# Two Helices Against a Sheet: A Binder for HrcA

Picture a patch of β-sheet whose exposed side chains are mostly greasy: valines, leucines, isoleucine. Now fringe it with charge, a lysine here, a glutamate and an arginine there, and add a helix carrying more of both. That is the problem this site poses. A binder has to bury oil against the strands while giving the charged rim partners it can live with.

The target is HrcA, the heat-inducible transcription repressor, here from Actinomycetota. The binder is a 64-residue miniprotein that lays two helices on the site. Nothing here has been tested at the bench: the structures and every effect on binding come from a model's predictions.

Target sequence: MGAVATDPTAAAPELDERKAAVLLAVVRAYVRVGEPVGSRSVVDEAGLSVSSATVRNEMAALEEAGYISHPHTSAGRIPTDKGYRFFVDALRGQTSADPDVSAEQVALLDDLLAGATDLEDLLHKATTALSRLTRFAGLVAAPRLDRSRLKHIELVQLAPATILAVAIADTGRVTKRMVELAEPLAEVDVQRARHAINAAATGLRGHDAPDAISGLSAGAPSELTELIERVAEAVRSGVADPDTRSRGLFVGGTSALAAEGQFARLEQVKRVYETLEEQVVVLQVLQDALADADPGVRIGAELPLRELEACAIVASSYDAPSESAGQIGVLGPSRMDYRATLGAVRAVADTLERAIAGMTGTGPSRTADRLRATNLSAPDEQR

Starting binder sequence: DDDDDDLRFLLLVIRFVVSEIFKYFPYLLRNNGGDDDEIFREMKKIIVKVVRRLFRDFLERRRR

Backbone model:
């Protein structure tokens, strides 16, 4: 016999076992079919041994508690954002070994990510993979350049006073800058600078490398001072430049948002498109979704922007070398298959981690890999 | 292994740097009055220098 909560000032109690089972069945049925859910459908979906009349009473209680609602033109019920939140929290109590990603989908994912030529191509393909697996917009943030360790700085003399500086990190992040010198340099002097710069900066994080490069100026021949300082500035600008940060943000598959009546109104689709065109919003949404949990989910009003109140986001971090993790996720309507979507996002994150390691010859952080695997396999933490 | 990882990174660097040279070099030469054949020859010279240097650095690293 459960306790009766009659105190009007008490915090709302957790749902009892039957109400929880009914709510989960309503969410599953609505996600599957897209039609308001009746009590018979709930009985069928949950495999409950009680009458439709009992289920109707439980649904009425759930509606009173705000987990489901009655559309004006239908006898059935649909989940509210509160209902979806309960469903997602219940999923977190389950193992990360969810079988919702089929072998066919894994093969598709491997095919989509295979053959990527550089990090940007890989991350773009990852947005496509996310969109094809989920039918939503794919969002990807590259590993942070400021935390990535520089692995090589190349100086290409294109003309006597024109140097292309390319800094390549262990994550595959790259920054490049054309340097115009006041005075031309001999090729041998450019190569002397290149050697010294690499000796000072290789192995340092992007935010530390510029000062190490600038530090070479004090002991350098005077003819190299400008080149050294301009390379330091190129790396510094690459780390801090808003355009470079924006180039680390990828959105794909936004056309899927318009398909199959994903949203009830065309105005909602337009609003989402316009919002996602601002790449700073993409980063904000991904970081916000991961602020409290990884993987993270935001539903409706939980998102940081009113323009996205009809949406949900499912996000995960992915590991990259030097603890410079990136983020991935999908954005779609609140009515989504959260179990399948969480599985798809995890699968793309795992494949992306492997692809980055294979591309750069460096592995992701092993600590983050152990924590990710432990958290996904810890069923009590997923309640 | 480590040797395979270093080779993969070398190839990544070569691919990226060569791609960047192809993007920028034609614009530089056209602004200075070069023709397509001259642009291509100068680009090839620069690419050969960079690739040779990168391989030399790679081989020297393996000896250490």
């Amino acid at each position: 016999m459960g306790a009766v909560a009659t105190d009007p000032t008490a915090a709302a109690p957790e749902l009892d076992e039957r109400k929880a089972a009914v709510l989960l069945a309503v969410v599953r049925a609505y996600v599957r079919v897209g039609e308001p859910v009746g009590s018979r459908s709930v009985v069928d979906e949950a495999g409950l041994s009680v009458s439709s009349a009992t289920v109707r009473n439980e649904m009425a209680a759930l509606e009173e508690a705000g987990y489901i609602s009655h559309p004006h033109t239908s006898a059935g019920r649909i989940p509210t954002d509160k209902g979806y939140r309960f469903f997602v929290d219940a999923l977190r109590g389950q193992t990360s070994a969810d079988p919702d990603v089929s072998a066919e989908q894994v093969a598709l994912l491997d095919d989509l990510l295979a053959g990527a030529t550089d990090l940007e191509d890989l991350l773009h393909k990852a947005t496509t993979a996310l969109s094809r697996l989920t039918r939503f917009a794919g969002l990807v943030a590259a590993p942070r350049l400021d935390r990535s360790r520089l692995k090589h700085i190349e100086l290409v003399q294109l003309a006597p006073a024109t140097i292309l500086a390319v800094a390549i990190a262990d994550t595959g992040r790259v920054t490049k800058r054309m340097v115009e010198l006041a005075e031309p340099l001999a090729e041998v002097d450019v190569q002397r600078a290149r050697h010294a710069i690499n000796a000072a900066a290789t192995g340092l994080r992007g935010h530390d490398a510029p000062d190490a490069i600038s530090g070479l100026s004090a002991g350098a021949p005077s003819e190299l001072t400008e080149l050294i300082e301009r390379v330091a500035e190129a790396v510094r600008s690459g780390v801090a430049d808003p355009d470079t940060r924006s180039r680390g943000l990828f959105v794909g598959g936004t056309s899927a948002l318009a398909a199959e009546g994903q949203f009830a109104r065309l105005e909602q689709v337009k609003r989402v498109y316009e919002t996602l065109e601002e790449q700073v919003v993409v980063l904000q949404v991904l970081q916000d979704a991961l602020a409290d949990a990884d993987p993270g989910v935001r539903i409706g009003a939980e998102l940081p922007l009113r323009e996205l109140e009809a949406c949900a986001i499912v996000a995960s971090s992915y590991d990259a070398p030097s603890e410079s993790a990136g983020q991935i996720g999908v954005l779609g309507p609140s009515r989504m298959d959260y179990r399948a979507t969480l599985g798809a996002v995890r699968a793309v994150a795992d494949t992306l981690e492997r692809a980055i390691a294979g591309m750069t010859g460096t592995g992701p952080s092993r600590t983050a890999d152990r924590l990710r695997a432990t958290n996904l396999s810890a069923p009590d933490e997923q309640r | 292994d480590d040797d395979d990882d270093d080779l993969r990174f070398l190839l990544l660097v070569i691919r990226f740097v060569v791609s960047e040279i192809f993007k920028y070099f034609p614009y530089l030469l056209r602004n200075n009055g070069g023709d397509d054949d001259e642009i291509f020859r100068e680009m090839k010279k620069i690419i050969v220098k960079v690739v040779r240097r990168l391989f030399r650095d790679f081989l020297e690293r393996r000896r250490r």

In the starting model, binder helix 1 does most of the greasy work. Its F9, V13 and F16 lie along target strand residues such as I168, V166 and V174, and its Y24 reaches L158 and M178. Binder helix 2 handles more of the charge: K49 pairs with target E187, R53 with E154, and D57 with R194. This is our first template, and each design below is compared with the template of its moment.

## Mid-helix 1 and the charged end of helix 2

Take F16Q together with D57E, one substitution in the middle of helix 1 and one late in helix 2. Binding affinity following this pair is predicted to turn out higher. The old F16 rests on target V166 and V174. Q16 keeps V174, adds I168 and hydrogen-bonds to D118. E57 simply preserves the salt bridge to target R194. One inference is that position 16 has no need of a bulky aromatic ring, though the two changes arrive together and can't be scored apart. Both enter the template.

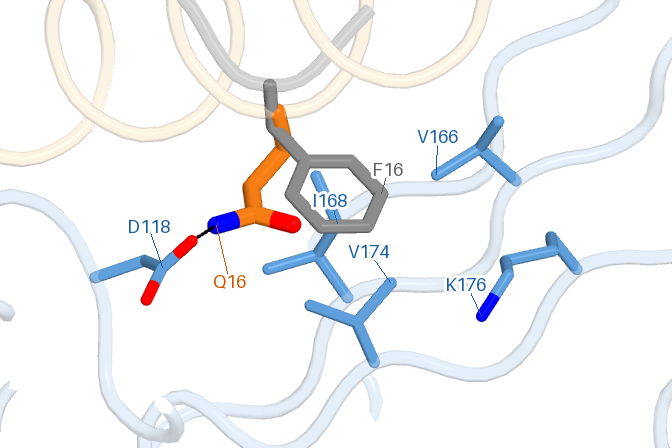
Close-up of F16Q, with the old side chain in gray, the new one in orange and target residues D118, V166, I168, V174 and K176 in blue. Each close-up shows one of several predicted models, with close polar atoms joined by dashes; the text counts only contacts that most of the models share.

Next, Q16L, R53H and E57G. Following these three, binding to the target is predicted to be about unaltered. L16 still covers I168 and V174 and touches D118, without the hydrogen bond. H53 gives up the salt bridge to target E154 and the contacts with Q191, keeping only R194, now through a hydrogen bond. G57 has no side chain to offer R194 at all. Losses and gains may be offsetting one another, but the contacts don't say which matter. The template stays as it was.

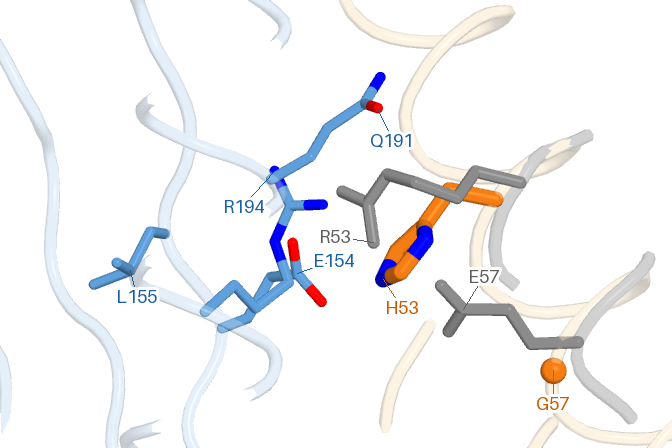
Close-up of R53H and E57G beside target residues E154, L155, Q191 and R194.

## The greasy seam between the helices and the sheet

Now V17R, Y24M and V50W, three positions facing the strands. Status of this trio: predicted affinity much diminished versus the template. In the template, V17 sits against target E154, Y24 against M178 and V50 against V156. With the substitutions, the model can't place the binder reliably, so there are no new contacts to interpret. Size is a plausible culprit, since arginine and tryptophan are far larger than the valines they replace. The template is unchanged.

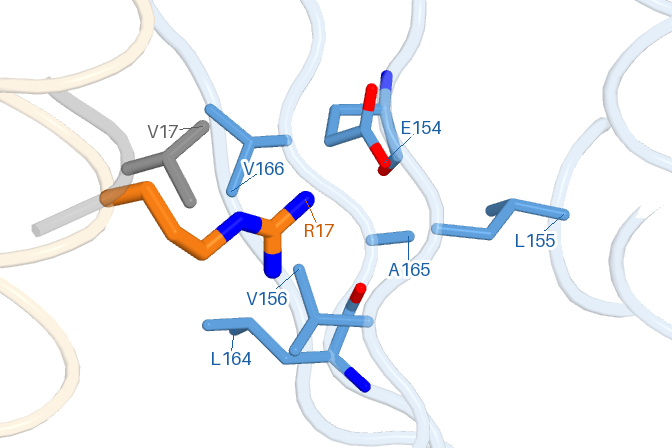
Close-up of V17R, laid onto the earlier design's pose, with target residues E154, L155, V156, L164, A165 and V166.

The same seam again, with F9R, I21L and Y24E. The verdict on this design is strongly reduced binding, as predicted. F9 had been covering target K151, H152 and I168, I21 had been lightly touching V156, L158 and L164, and Y24 had been on M178. Once more the model settles on no dependable arrangement. Charge is the likely trouble: R9 would bring a positive group towards K151 and greasy I168, and E24 would set a negative one near M178. None of the three is kept.

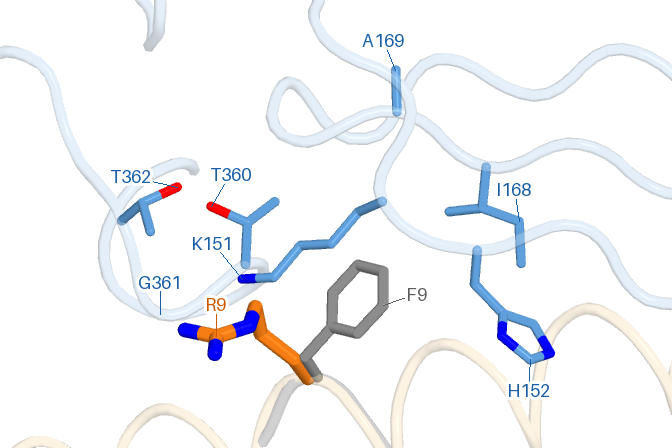
Close-up of F9R, laid onto the earlier design's pose, with target residues K151, H152, I168, A169, T360, G361 and T362.

## The first turns of helix 1

D5N, L12F and I46V come next, two near the start of helix 1 and one in helix 2. Binding affinity following them is predicted to turn out higher. N5 stays on target G361 but drops a salt bridge to R366. F12 exchanges D118 for I168 and G172 while holding on to M359. V46 touches V156, Q157 and L158 only lightly, where I46 had packed on L158. Elsewhere, binder F25 now meets L158, and Q16 loses its hydrogen bond to D118. My inference is that the larger phenylalanine buries more greasy surface, but the trio is credited as a group. All three join the template.

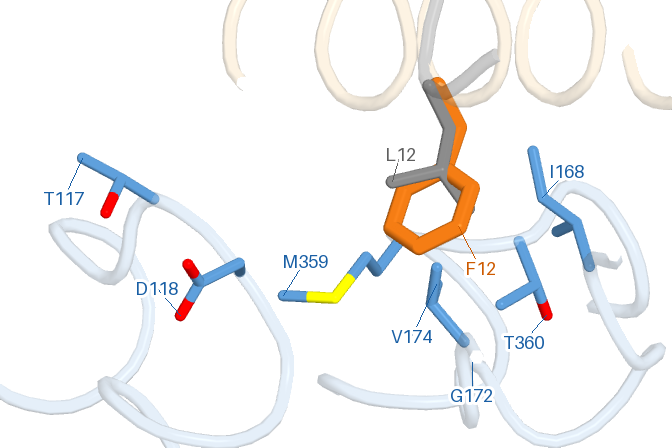
Close-up of L12F, with target residues T117, D118, I168, G172, V174, M359 and T360.

Then F12L with V13Y. Following this pair, binding to the target is predicted to be greatly reduced. L12 keeps I168 and M359 but loses G172. Y13 looks busy: it stays on H152 and I168, adds E154, and hydrogen-bonds to the backbone of target E154 and V166. Yet F9 leaves H152 and Q16 leaves I168. Perhaps tyrosine is too large for valine's place and pushes its neighbours about. A richer contact list, then, can accompany a much poorer prediction. The template holds.

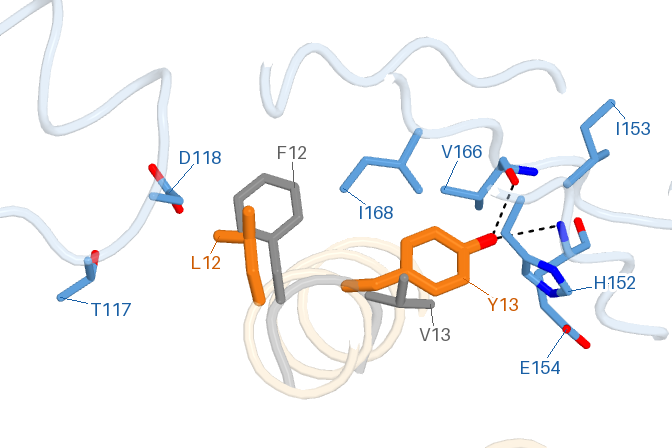
Close-up of F12L and V13Y, with target residues T117, D118, H152, I153, E154, V166 and I168.

Consider F9M, V13M and L54Y. Status of the three: predicted affinity far below the template's. M9 keeps target K151 and T360 but loses H152 and I168. M13 touches the same two residues as V13 did, H152 and I168. Y54 turns a light touch on H152 and E154 into firm packing with hydrogen bonds to both. The new polar contacts evidently don't rescue the model, and the loss of F9's broad ring is one possible reason. The substitutions are dropped.

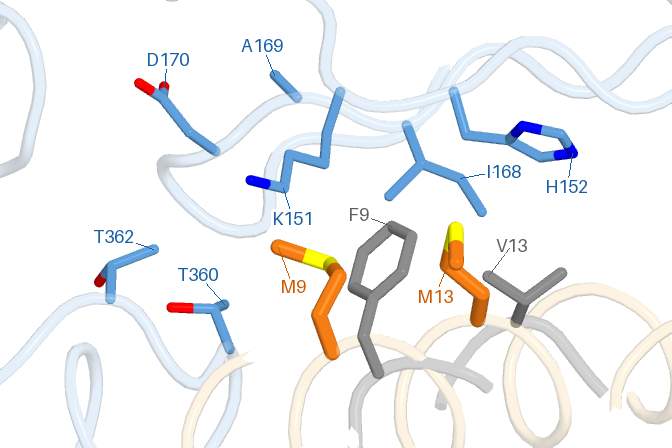
Close-up of F9M and V13M, with target residues K151, H152, I168, A169, D170, T360 and T362.

## Helix 2 and the binder's front end

D1E, V46G and R53Y span the front end and helix 2. The verdict on this design is, by prediction, much reduced binding. Residue 1 touches nothing before or after. G46 loses the light contacts with V156, Q157 and L158. Y53 keeps target Q191 and gains a hydrogen bond to E187, but gives up the salt bridge to E154 and the contact with R194. F25 also leaves L158, and Q16 leaves I168. It's tempting to blame the lost salt bridge, but R53H lost it too, in other company, without a clear penalty. The cause stays open, and so the template remains.

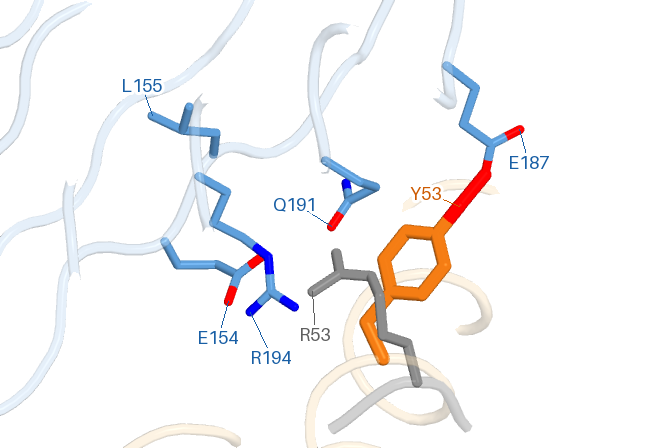
Close-up of R53Y, with target residues E154, L155, E187, Q191 and R194.

Next, D1W, D4V and F25N. Binding affinity following these is predicted to turn out lower. W1 and V4 make no steady contact with the target, just like the aspartates they replace. The visible change is at 25, where the phenylalanine packed on target L158 and the asparagine reaches nothing. A small polar group is a poor substitute for a greasy ring beside leucine, which may be the reason. The template keeps D1, D4 and F25.

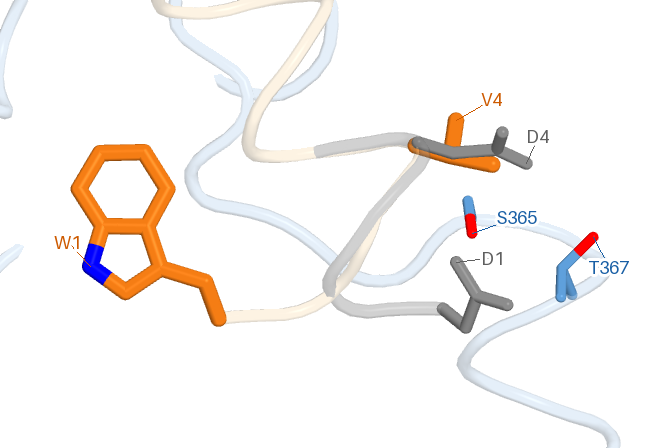
Close-up of D1W and D4V, with the old binder laid onto the new pose and target residues S365 and T367.

## The lysine on the strand edge

Here are D4Q and E20R. Following them, binding to the target is predicted to be roughly unaltered. Q4 is as idle as D4 was. E20, in helix 1, had a salt bridge to target K176; R20 forfeits it and packs on V174 instead. On paper, reversing a charge beside a lysine should hurt, so this salt bridge may contribute little. Neither substitution is carried forward.

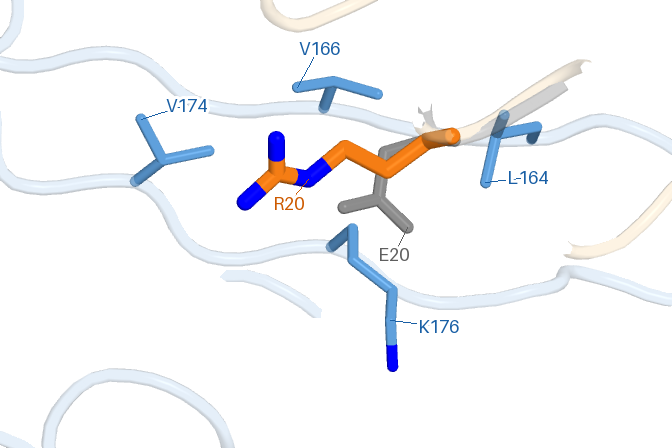
Close-up of E20R, with target residues L164, V166, V174 and K176.

N5D, F9Y and E20G return to the same helix. Status of the trio: predicted affinity about level with the template. D5 stays on G361. Y9 keeps K151, I168 and T360, losing only H152, so an added hydroxyl on the ring seems bearable. G20 barely grazes L164 and K176, while its neighbour S19 now hydrogen-bonds to K176 and binder K23 no longer crowds that lysine. The template stands.

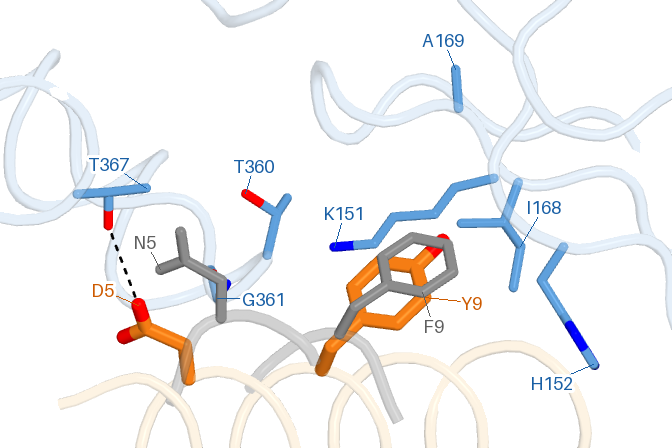
Close-up of F9Y and N5D, with target residues K151, H152, I168, A169, T360, G361 and T367.

## Back across both helices

Q16R, L54I and E57W touch both helices. The verdict on the trio is far weaker predicted binding. R16 gains a salt bridge to target E120 and keeps I168 and V174. I54 packs on E154, and R53 picks up a salt bridge to E187. Against that, W57 loses R194 and F9 loses H152. The contacts don't account for so large a drop: G57 also lacked the R194 bridge, in a design that held level. The template is kept.

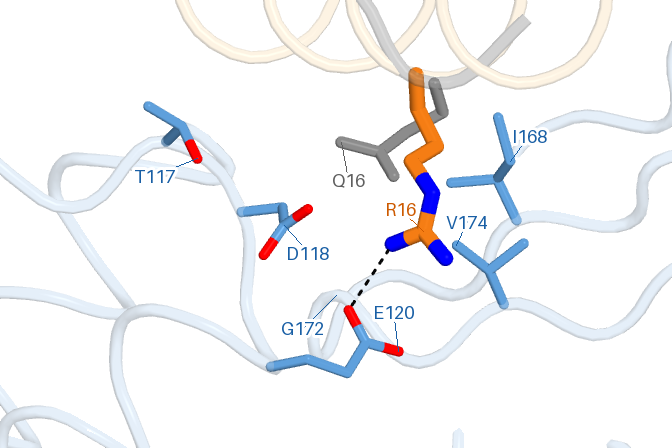
Close-up of Q16R, with target residues T117, D118, E120, I168, G172 and V174.

E20G appears again, now with F40I and L54M. Binding affinity following this combination is predicted to turn out higher. G20 again swaps the K176 salt bridge for a light touch on L164 and K176, and S19 again hydrogen-bonds to K176. Residue 40 touches nothing either way, and M54 only brushes E154. N5 gains a hydrogen bond to the backbone of target G363, while R53 stops packing on R194. Glycine may simply give S19 room, but E20G with other partners was only level, so it can't claim the gain alone. All three enter the template.

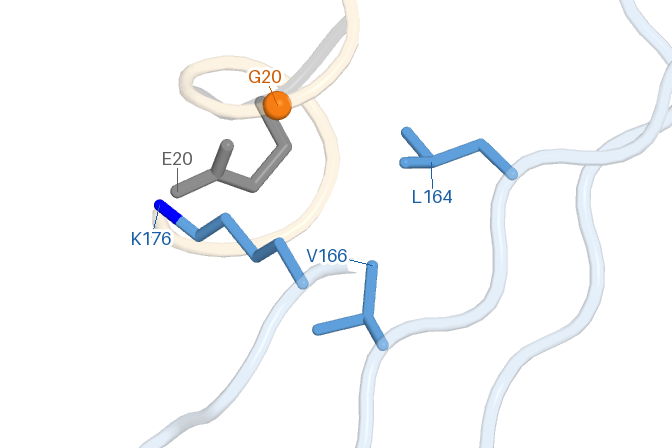
Close-up of E20G, with target residues L164, V166 and K176.

That design is the overall best, and it is predicted to bind far better than the starting one.

Final binder sequence: DDDDNDLRFLLFVIRQVVSGIFKYFPYLLRNNGGDDDEIIREMKKVIVKVVRRMFREFLERRRR

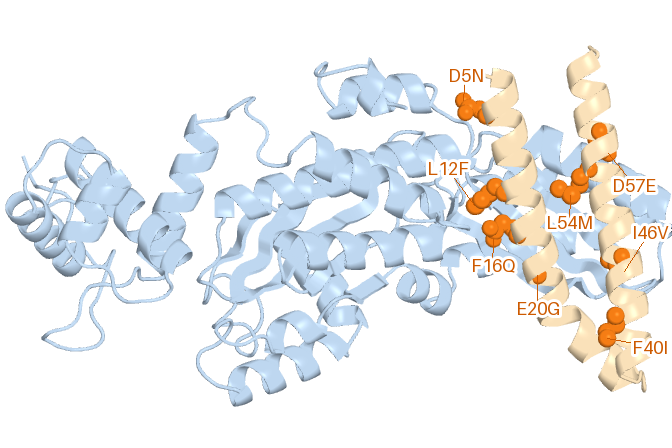
The whole final complex, with the target in pale blue, the binder in pale orange and the side chains that differ from the start as orange spheres.

## What this target wants from a binder

The predictions favor a greasy face on helix 1. Position 9 wants an aromatic ring over K151, I168 and T360: tyrosine held level, while the designs with arginine or methionine fell far. Position 12 probably suits phenylalanine, against I168, G172 and M359. Position 13 looks best as a compact valine, and F25 should stay greasy for L158. Y24 belongs beside L164 and M178, though it was only ever replaced in company.

Position 16 is more forgiving. Glutamine and leucine both serve over I168 and V174, whereas arginine came with a steep loss.

On helix 2, V50 covers V156, and a small greasy residue at 46 seems preferable to glycine. K49 and R53 answer target E187 and E154, and E57 answers R194, although the trials leave the worth of the last two pairings uncertain. At position 20 the salt bridge to K176 looks dispensable.

What to avoid, then, is charge or excess bulk in the greasy seam, and trust in contact counts. Several designs gained hydrogen bonds or salt bridges and were still predicted to bind much worse.